# Fitting a nanobody to a charged face of a CBS domain protein

A surface that mixes lysines and glutamates with small nonpolar patches and exposed backbone poses a demanding problem: a binder has to complement the charges, cover the hydrocarbon and satisfy the peptide groups all at once. Here the surface belonged to a CBS domain-containing protein from Bacillales, and the binder was a nanobody. All structures and binding outcomes were computational predictions, and none was measured.

Target sequence: MQAYEIMINQVYKVKENDTVRSVIEKFIEHGISGLPVVNDRNEIVAYISDGDIMRYIGKTKDIVVDSFYYINVIKGEEFEERVEQILDLNVMKISKNKVIKVAWNAEIEKIAGILGKKQIKKLPVERNGVLVGIISRGDVIRNIFKSIL

Starting nanobody: EVQLLESGGGLVQPGGSLRLSCAASGRGADLEAMGWFRQAPGKGREFVATIRRETGRTYYGDSVKGRFTISRDNSKNTAYLQMNSLRAEDTAVYYCAAALAILTVVDDPEDYDYWGQGTQVTVSS

Structure prediction before any mutation:
């Protein structure tokens, strides 16, 4: 049983020149928590998750500056400002460029091994250098065990 | 359990050439990437080259680009590193490395699953 037989073919994605707005729209519309970022050749260049978004909007930018005569606090942006600003950021500003993938013809045993050893939830599938699908831990479980329960 | 068997190191004069080999054996030797890192005395491990299985795409560290050529024979699960125009600064232990997964970032040693024992390359007058 190989990757192309178990993968989800309809993979939601964004382009490397897209904004985070496009990512968030897809998260909300499709109920997903992560998606690959691709170039014009449909090659994966990064991956962005809801965690990447949370890290940006949840951070504090307040800085305490000590000077000769008194302590100053430089107040960072408010949460609401960060929420508005993230929408216009280029997706590559907060995406992770390290993505682990499998070939379209990878055997299910190898796929399970990578998912378990690397402790990752989803594994993009590549054929001839381009994105063709995605496999979750759930996809692997269903395909291995459903026929023997 | 995949094992990487390295060969081809040695002593060579500046401007000379060497060819390294790395043969993968064992169950699951269907490796998506094979390549080399090197470590000179007192330095960290430096990315040298990697080649992808399916596409044959090659990647080179900046210090070796144009002088080194990586190739692969998938039927033998063997990678080759042709090292030309060798310089004193190429002196290092060269480690074969291999990955089960396809990698977007190829120069991070932590993403490689299997490692050879290392082969000494010495470039000296």
């Amino acid at each position: 049983m190989q990757a192309y037989e178990i993968m989800i073919n309809q993979v939601y994605k964004v382009k490397e020149n897209d904004t985070v707005r496009s990512v968030i729209e897809k998260f909300i519309e499709h109920g997903i928590s992560g998606l690959p970022v691709v170039n014009d050749r449909n090659e994966i260049v990064a991956y962005i998750s809801d965690g990447d978004i949370m890290r940006y909007i949840g951070k504090t930018k307040d800085i305490v500056v000590d000077s000769f005569y008194y302590i100053n606090v430089i107040k960072g942006e408010e949460f609401e400002e960060r929420v508005e600003q993230i929408l216009d950021l280029n997706v590559m500003k907060i995406s992770k460029n390290k993505v682990i993938k499998v070939a379209w013809n990878a055997e299910i045993e190898k796929i399970a091994g990578i998912l378990g050893k690397k402790q990752i939830k989803k594994l993009p599938v590549e054929r001839n250098g381009v994105l063709v699908g995605i496999i979750s831990r759930g996809d692997v479980i269903r395909n291995i065990f459903k026929s023997i329960l | 359990e995949v094992q990487l068997l390295e060969s081809g190191g040695g002593l060579v004069q500046p401007g000379g050439s060497l060819r390294l080999s790395c043969a993968a054996s064992g169950r699951g030797a269907d490796l998506e990437a094979m390549g080399w890192f090197r470590q000179a005395p007192g330095k960290g491990r430096e990315f040298v080259a990697t080649i992808r299985r399916e596409t044959g795409r090659t990647y080179y560290g900046d210090s070796v680009k144009g002088r080194f050529t990586i190739s692969r024979d998938n039927s033998k699960n063997t990678a080759y590193l042709q090292m030309n125009s060798l310089r004193a600064e190429d002196t290092a232990v060269y480690y074969c490395a291999a990955a089960l997964a396809i990698l977007t970032v190829v120069d991070d040693p932590e993403d490689y699953d299997y490692w050879g024992q290392g082969t000494q390359v010495t470039v000296s007058s």

Residues are numbered sequentially along each chain, without an antibody numbering scheme. In the starting model, the nanobody's CDR3 lay along target residues N97 to A103 and reached the helix bearing K110, I114, K117 and K118. CDR2 faced the target's W104, E126 and N128, and CDR1 approached its E109 and K110. Each step mutated the nanobody and was compared with the baseline, the best design up to that point.

## Step 1: I102L/D108E

The CDR3 pair I102L/D108E was predicted to diminish binding sharply. Binder I102 had formed a backbone hydrogen bond with target K101 and packed against K101, V102, A103 and E126, while binder D108 had paired with target K98. The variant could not be placed with confidence, leaving no contacts to explain why such conservative changes cost so much. The starting design remained the baseline.

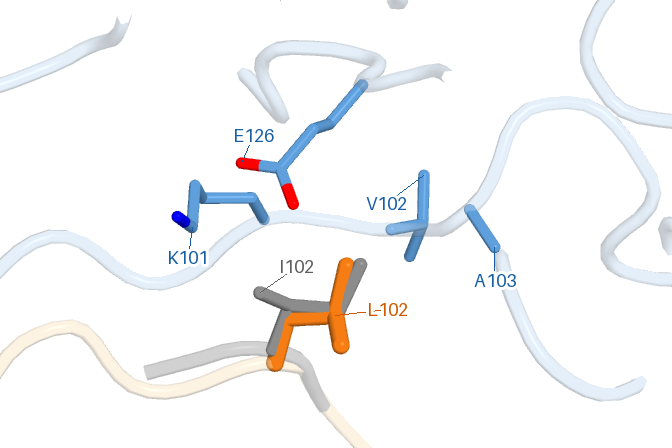
I102L beside target K101, V102, A103 and E126, with the old side chain gray, the new one orange and target residues blue. Each close-up shows one of several predicted models, with close polar atoms joined by dashes; the text follows the consensus of the predictions, so the two can differ.

## Step 2: R52E/D108E

R52E/D108E came out ahead in the prediction and became the baseline. In CDR3, the longer E108 preserved the salt bridge to target K98. In CDR2, R52E replaced a salt bridge to target E126 with a like-charge approach, although a similar approach between binder E54 and E126 disappeared. That relief may have offset the cost, but the contacts did not clearly explain the gain.

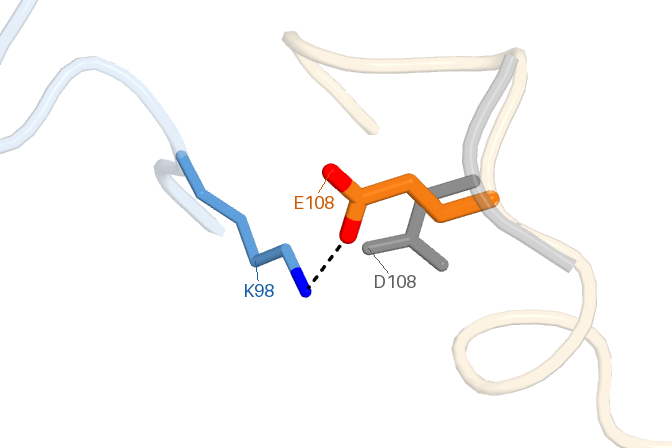
D108E beside target K98.

## Step 3: L100Y/I102L

With L100Y/I102L, the nanobody was less likely to bind, by the model, and the baseline stood. Binder L102 reproduced the isoleucine's contacts. Binder L100 had packed against target K110 and hydrogen-bonded to it through the backbone, whereas Y100 rested on I114. Binder D113 also lost its salt bridge to target K117, and binder R53 neared the like-charged K110, suggesting a poorer fit along the helix.

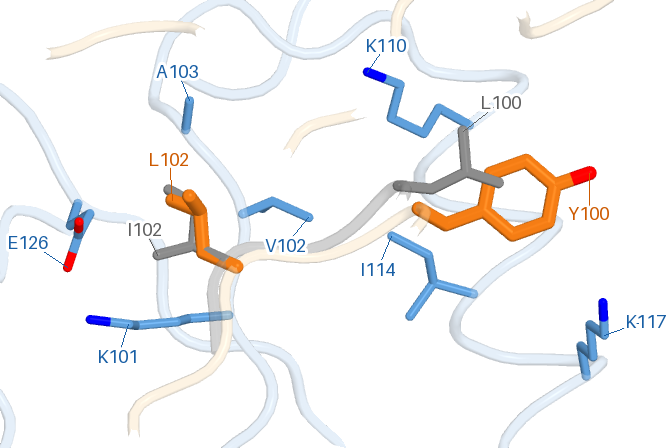
L100Y and I102L among target K101, V102, A103, K110, I114, K117 and E126.

## Step 4: T104V/D111R

T104V/D111R was predicted to be very harmful and was discarded. In CDR3, T104 had hydrogen-bonded to the backbone of target N97 and V99, and valine has a similar shape without the hydroxyl. D111R put a positive charge where an acid had paired with target K98. Either could explain why no reliable pose emerged.

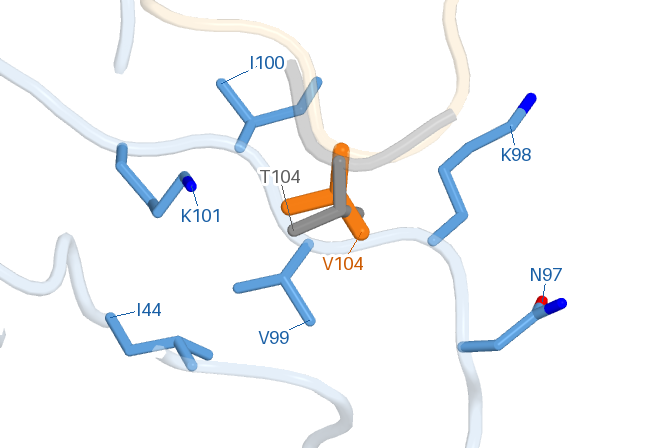
T104V, laid onto the baseline pose, near target N97, K98, V99 and K101.

## Step 5: I102M/V105D

I102M/V105D fell far behind in the prediction and was not kept. Methionine replaced a compact, branched side chain beside target K101 and A103 with a flexible one. Aspartate brought charge to CDR3 position 105, where valine had packed against target N97 and K98. Both may have weakened nonpolar packing, but the modelled complex was too uncertain to tell.

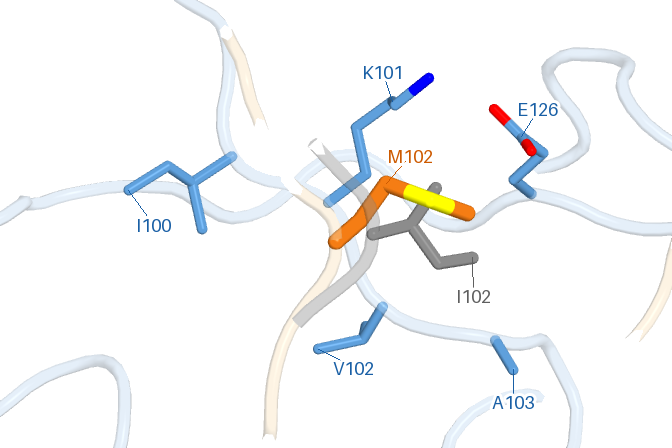
I102M, laid onto the baseline pose, near target K101, V102, A103 and E126.

## Step 6: I102T/D111E

Binding was predicted to diminish greatly with I102T/D111E, leaving the baseline unchanged. Threonine made binder position 102 smaller and more polar, plausibly a poor match for the patch around target A103. Glutamate kept the charge that had paired with target K98 but extended its reach. Without a credible pose, their effects could not be separated.

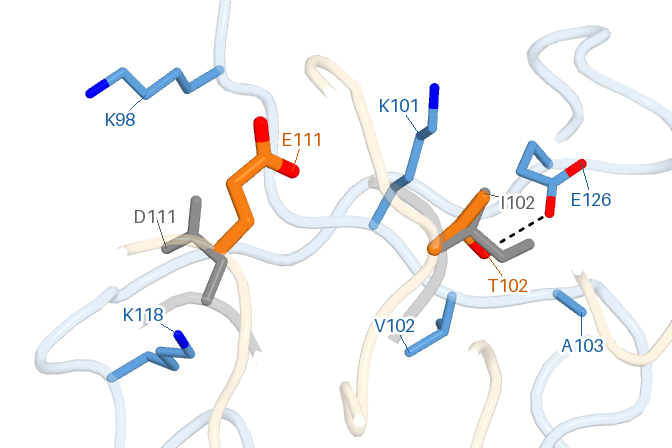
I102T and D111E with target K98, K101, V102, A103, K118 and E126.

## Step 7: T55G/D107E

T55G/D107E made binding much less likely, by the model, and was set aside. Glycine removed the packing of CDR2 residue T55 against target N128, while CDR3 position 107 made no stable contact as either acid. Salt bridges from binder R57 to target E43 and from binder E108 to target K98 also vanished, so the disturbance apparently spread beyond the mutated sites.

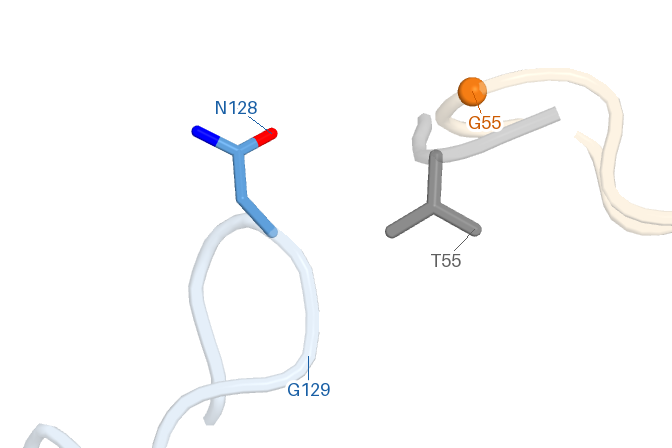
T55G beside target N128 and G129.

## Step 8: R57G/L100M

R57G/L100M came out far behind the baseline in the prediction and was dropped. Removing the CDR2 arginine eliminated its salt bridge to target E43. Binder M100 packed on target I114 instead of K110, and binder R53 again approached K110. The lost charge pair and the altered helix contact could both have contributed.

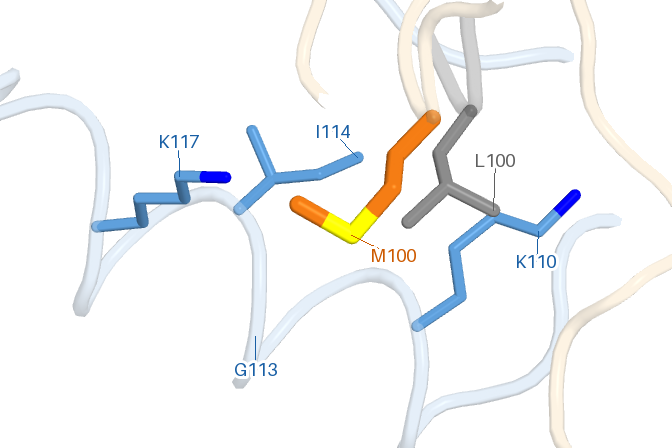
L100M beside target K110, G113, I114 and K117.

## Step 9: A33M/L100Y

A33M/L100Y was predicted to boost binding and became the new baseline. Binder Y100 now packed against target K110 and hydrogen-bonded to it, a sensible match between a polar-tipped ring and lysine's long chain. Binder D111 gained a salt bridge to target K118. In CDR1, D30 and E32 lost their bonds to target K110, and E32 packed on target A103. Binder position 33 had no steady target contact before or after, so any influence was probably indirect. The contrast with step 3 suggested that the tyrosine's value depended on its surroundings.

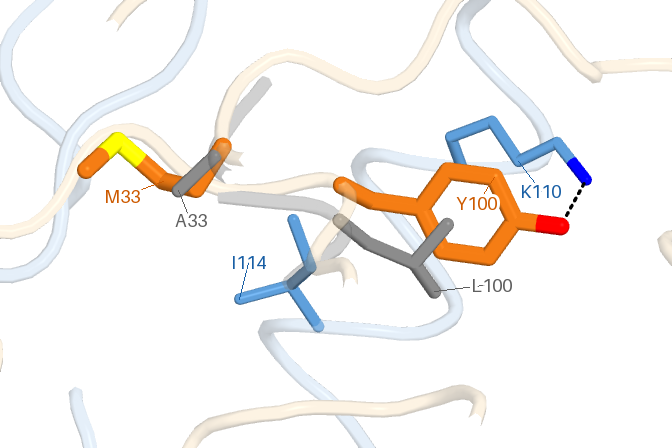
A33M and L100Y with target K110 and I114.

## Step 10: R27K/Y100R

R27K/Y100R was predicted to be strongly harmful and was not retained. In CDR1, R27 had only grazed target E109, and lysine made no lasting contact. Binder R100 gave up the tyrosine's hold on target K110 and settled on I114, close to K117. Repulsion from this lysine-rich helix was a plausible cause, even though binder D30 regained contact with K110.

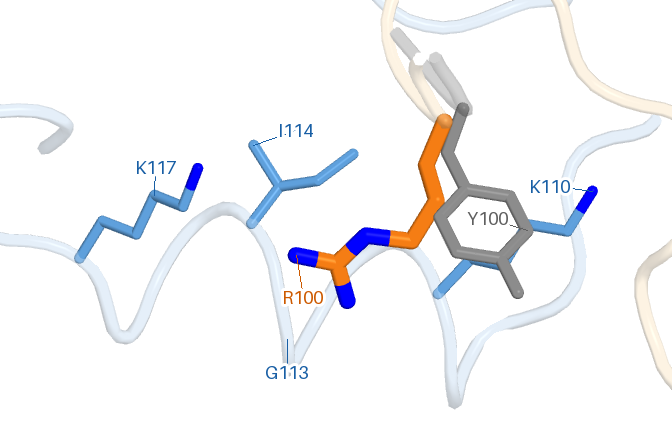
Y100R beside target K110, G113, I114 and K117.

## Step 11: E54Y/V105R

The model rated E54Y/V105R far less likely to bind, and the baseline stayed. In CDR2, E54 had hydrogen-bonded to target W104 and the backbone of N128, an arrangement a bulky phenol might not reproduce. V105R introduced a positive charge where the binder had packed against target K98. No dependable pose was available to test either explanation.

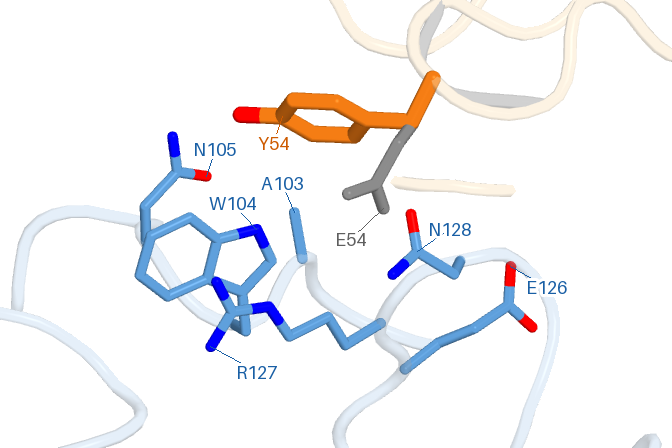
E54Y, laid onto the baseline pose, near target W104, E126, R127 and N128.

## Step 12: E54M/T104I

E54M/T104I was predicted to diminish binding severely and was discarded. Both mutations exchanged hydrogen-bonding side chains for nonpolar ones, the first facing target W104 and N128, the second facing N97 and V99. The complex could not be modelled reliably, consistent with a penalty for leaving those polar groups without partners.

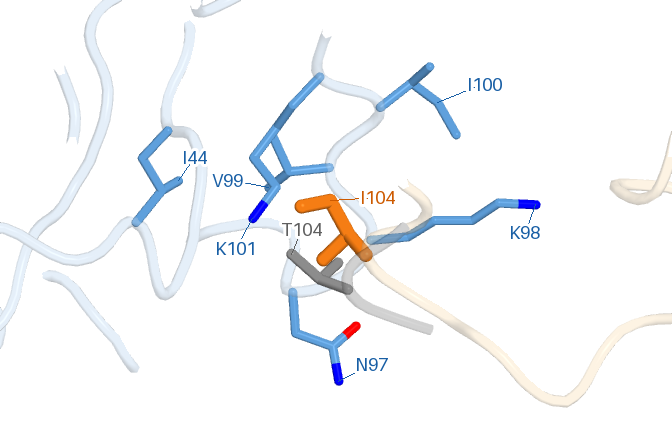
T104I, laid onto the baseline pose, near target N97, K98, V99 and K101.

## Step 13: I102W/L103Y

I102W/L103Y came out behind in the prediction, so the baseline held. Binder W102 kept the backbone bond to target K101 and added packing on V102. Its CDR3 neighbor L103 had only brushed target V99 and I100, whereas Y103 packed on K98 and I100 and hydrogen-bonded to K118. However, binder D111 lost its salt bridge to K118, binder Y100 its hydrogen bond to K110, and binder E54 its packing on N128. The larger rings seemed to gain contacts at the expense of others.

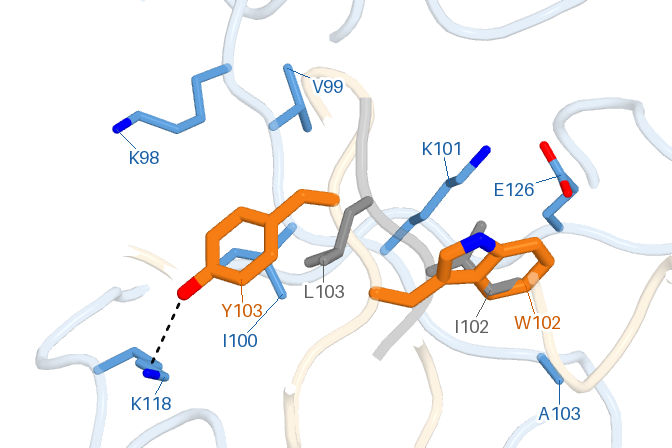
I102W and L103Y among target K98, V99, I100, K101, A103, K118 and E126.

## Step 14: T104A/E108A

T104A/E108A was predicted to be highly harmful and was not carried forward. The alanines removed the hydroxyl facing the backbone of target N97 and V99 and the carboxylate paired with target K98. No convincing pose remained, perhaps because neighboring anchors were lost together.

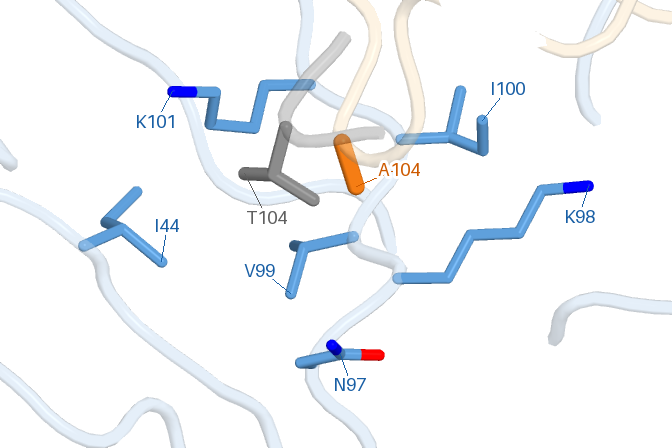
T104A, laid onto the baseline pose, near target N97, K98, V99 and K101.

## Step 15: L31F/I102L

L31F/I102L was predicted to be helpful and became the baseline. Binder L102 kept the backbone bond to target K101 and the packing on K101, A103 and E126. CDR1 position 31 had no stable target contact as leucine or phenylalanine, and binder Y100 lost its hydrogen bond to target K110. The contacts therefore did not account for the gain. Given steps 1 and 3, leucine at 102 appeared acceptable in some sequence contexts, without being an advantage in itself.

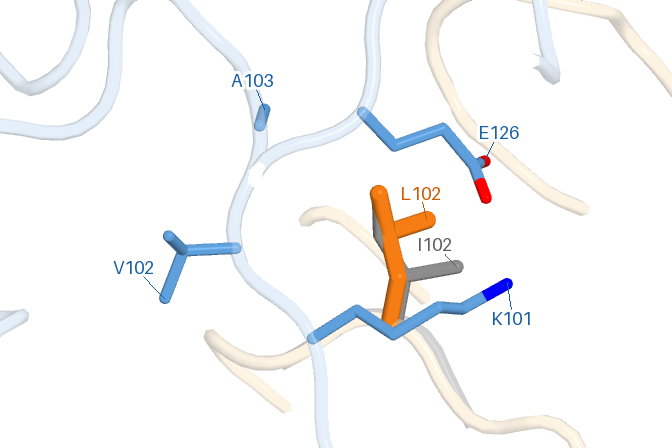
I102L beside target K101, V102, A103 and E126.

## Step 16: L102D/D113H

L102D/D113H fell well behind in the prediction, by a large margin, and was discarded. Aspartate put a negative charge where binder L102 had packed against target A103 and the acidic E126. Histidine removed the CDR3 carboxylate that had paired with target K117. Either mismatch might explain the absence of a trustworthy pose.

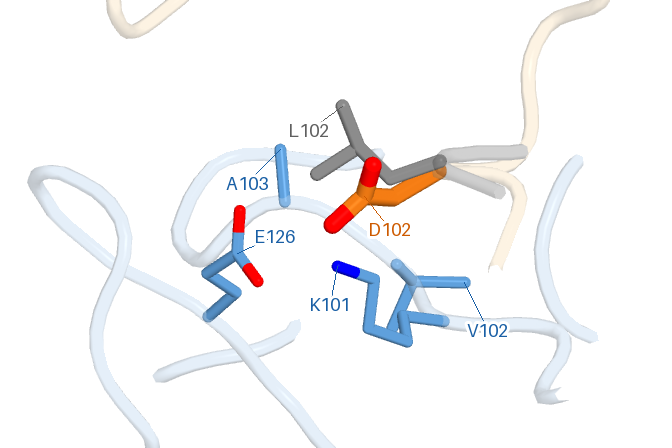
L102D, laid onto the baseline pose, near target K101, V102, A103 and E126.

## The resulting design

The best design overall came from step 15 and carried L31F/A33M/R52E/L100Y/I102L/D108E. It was predicted to bind far better than the starting nanobody, with a confidently modelled interface.

Final nanobody: EVQLLESGGGLVQPGGSLRLSCAASGRGADFEMMGWFRQAPGKGREFVATIERETGRTYYGDSVKGRFTISRDNSKNTAYLQMNSLRAEDTAVYYCAAAYALLTVVDEPEDYDYWGQGTQVTVSS

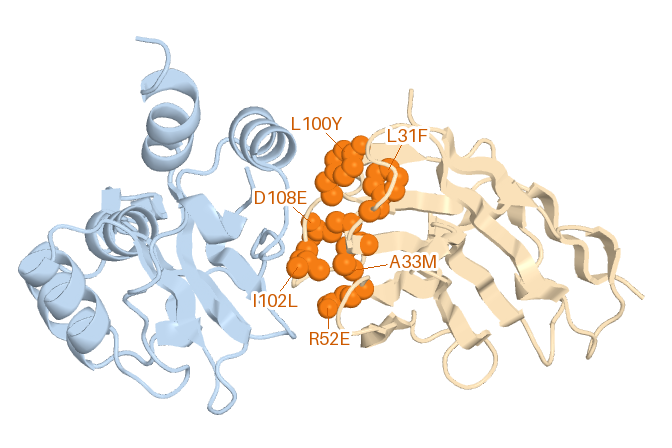
The final complex, with the target pale blue, the nanobody pale orange and side chains that differ from the start as orange spheres.

## What this target wants

Because mutations came in pairs, preferences at single positions remain inferences. The predictions favored a CDR3 hydrogen-bonded along the target's backbone from N97 to K101. Binder position 102 suited isoleucine or, in a compatible context, leucine, packed against target K101, A103 and E126. Position 104 suited threonine, as every variant lacking that hydroxyl lost its modelled pose, and position 105 suited nonpolar valine.

Around this core, the predictions favored acids at binder positions 108, 111 and 113, facing target K98, K118 and K117. Leucine or tyrosine at 100 fared best when packed on target K110. In CDR2, they favored keeping E54 for hydrogen bonds to target W104 and N128, T55 for packing on N128, and R57 for salt bridges to E43 and E126.

The changes to avoid, by the model, were positive charges facing the target's lysines, polar or charged residues at binder positions 102 and 105, removal of the hydrogen-bonding side chains at 54 and 104, and added bulk that displaced existing contacts.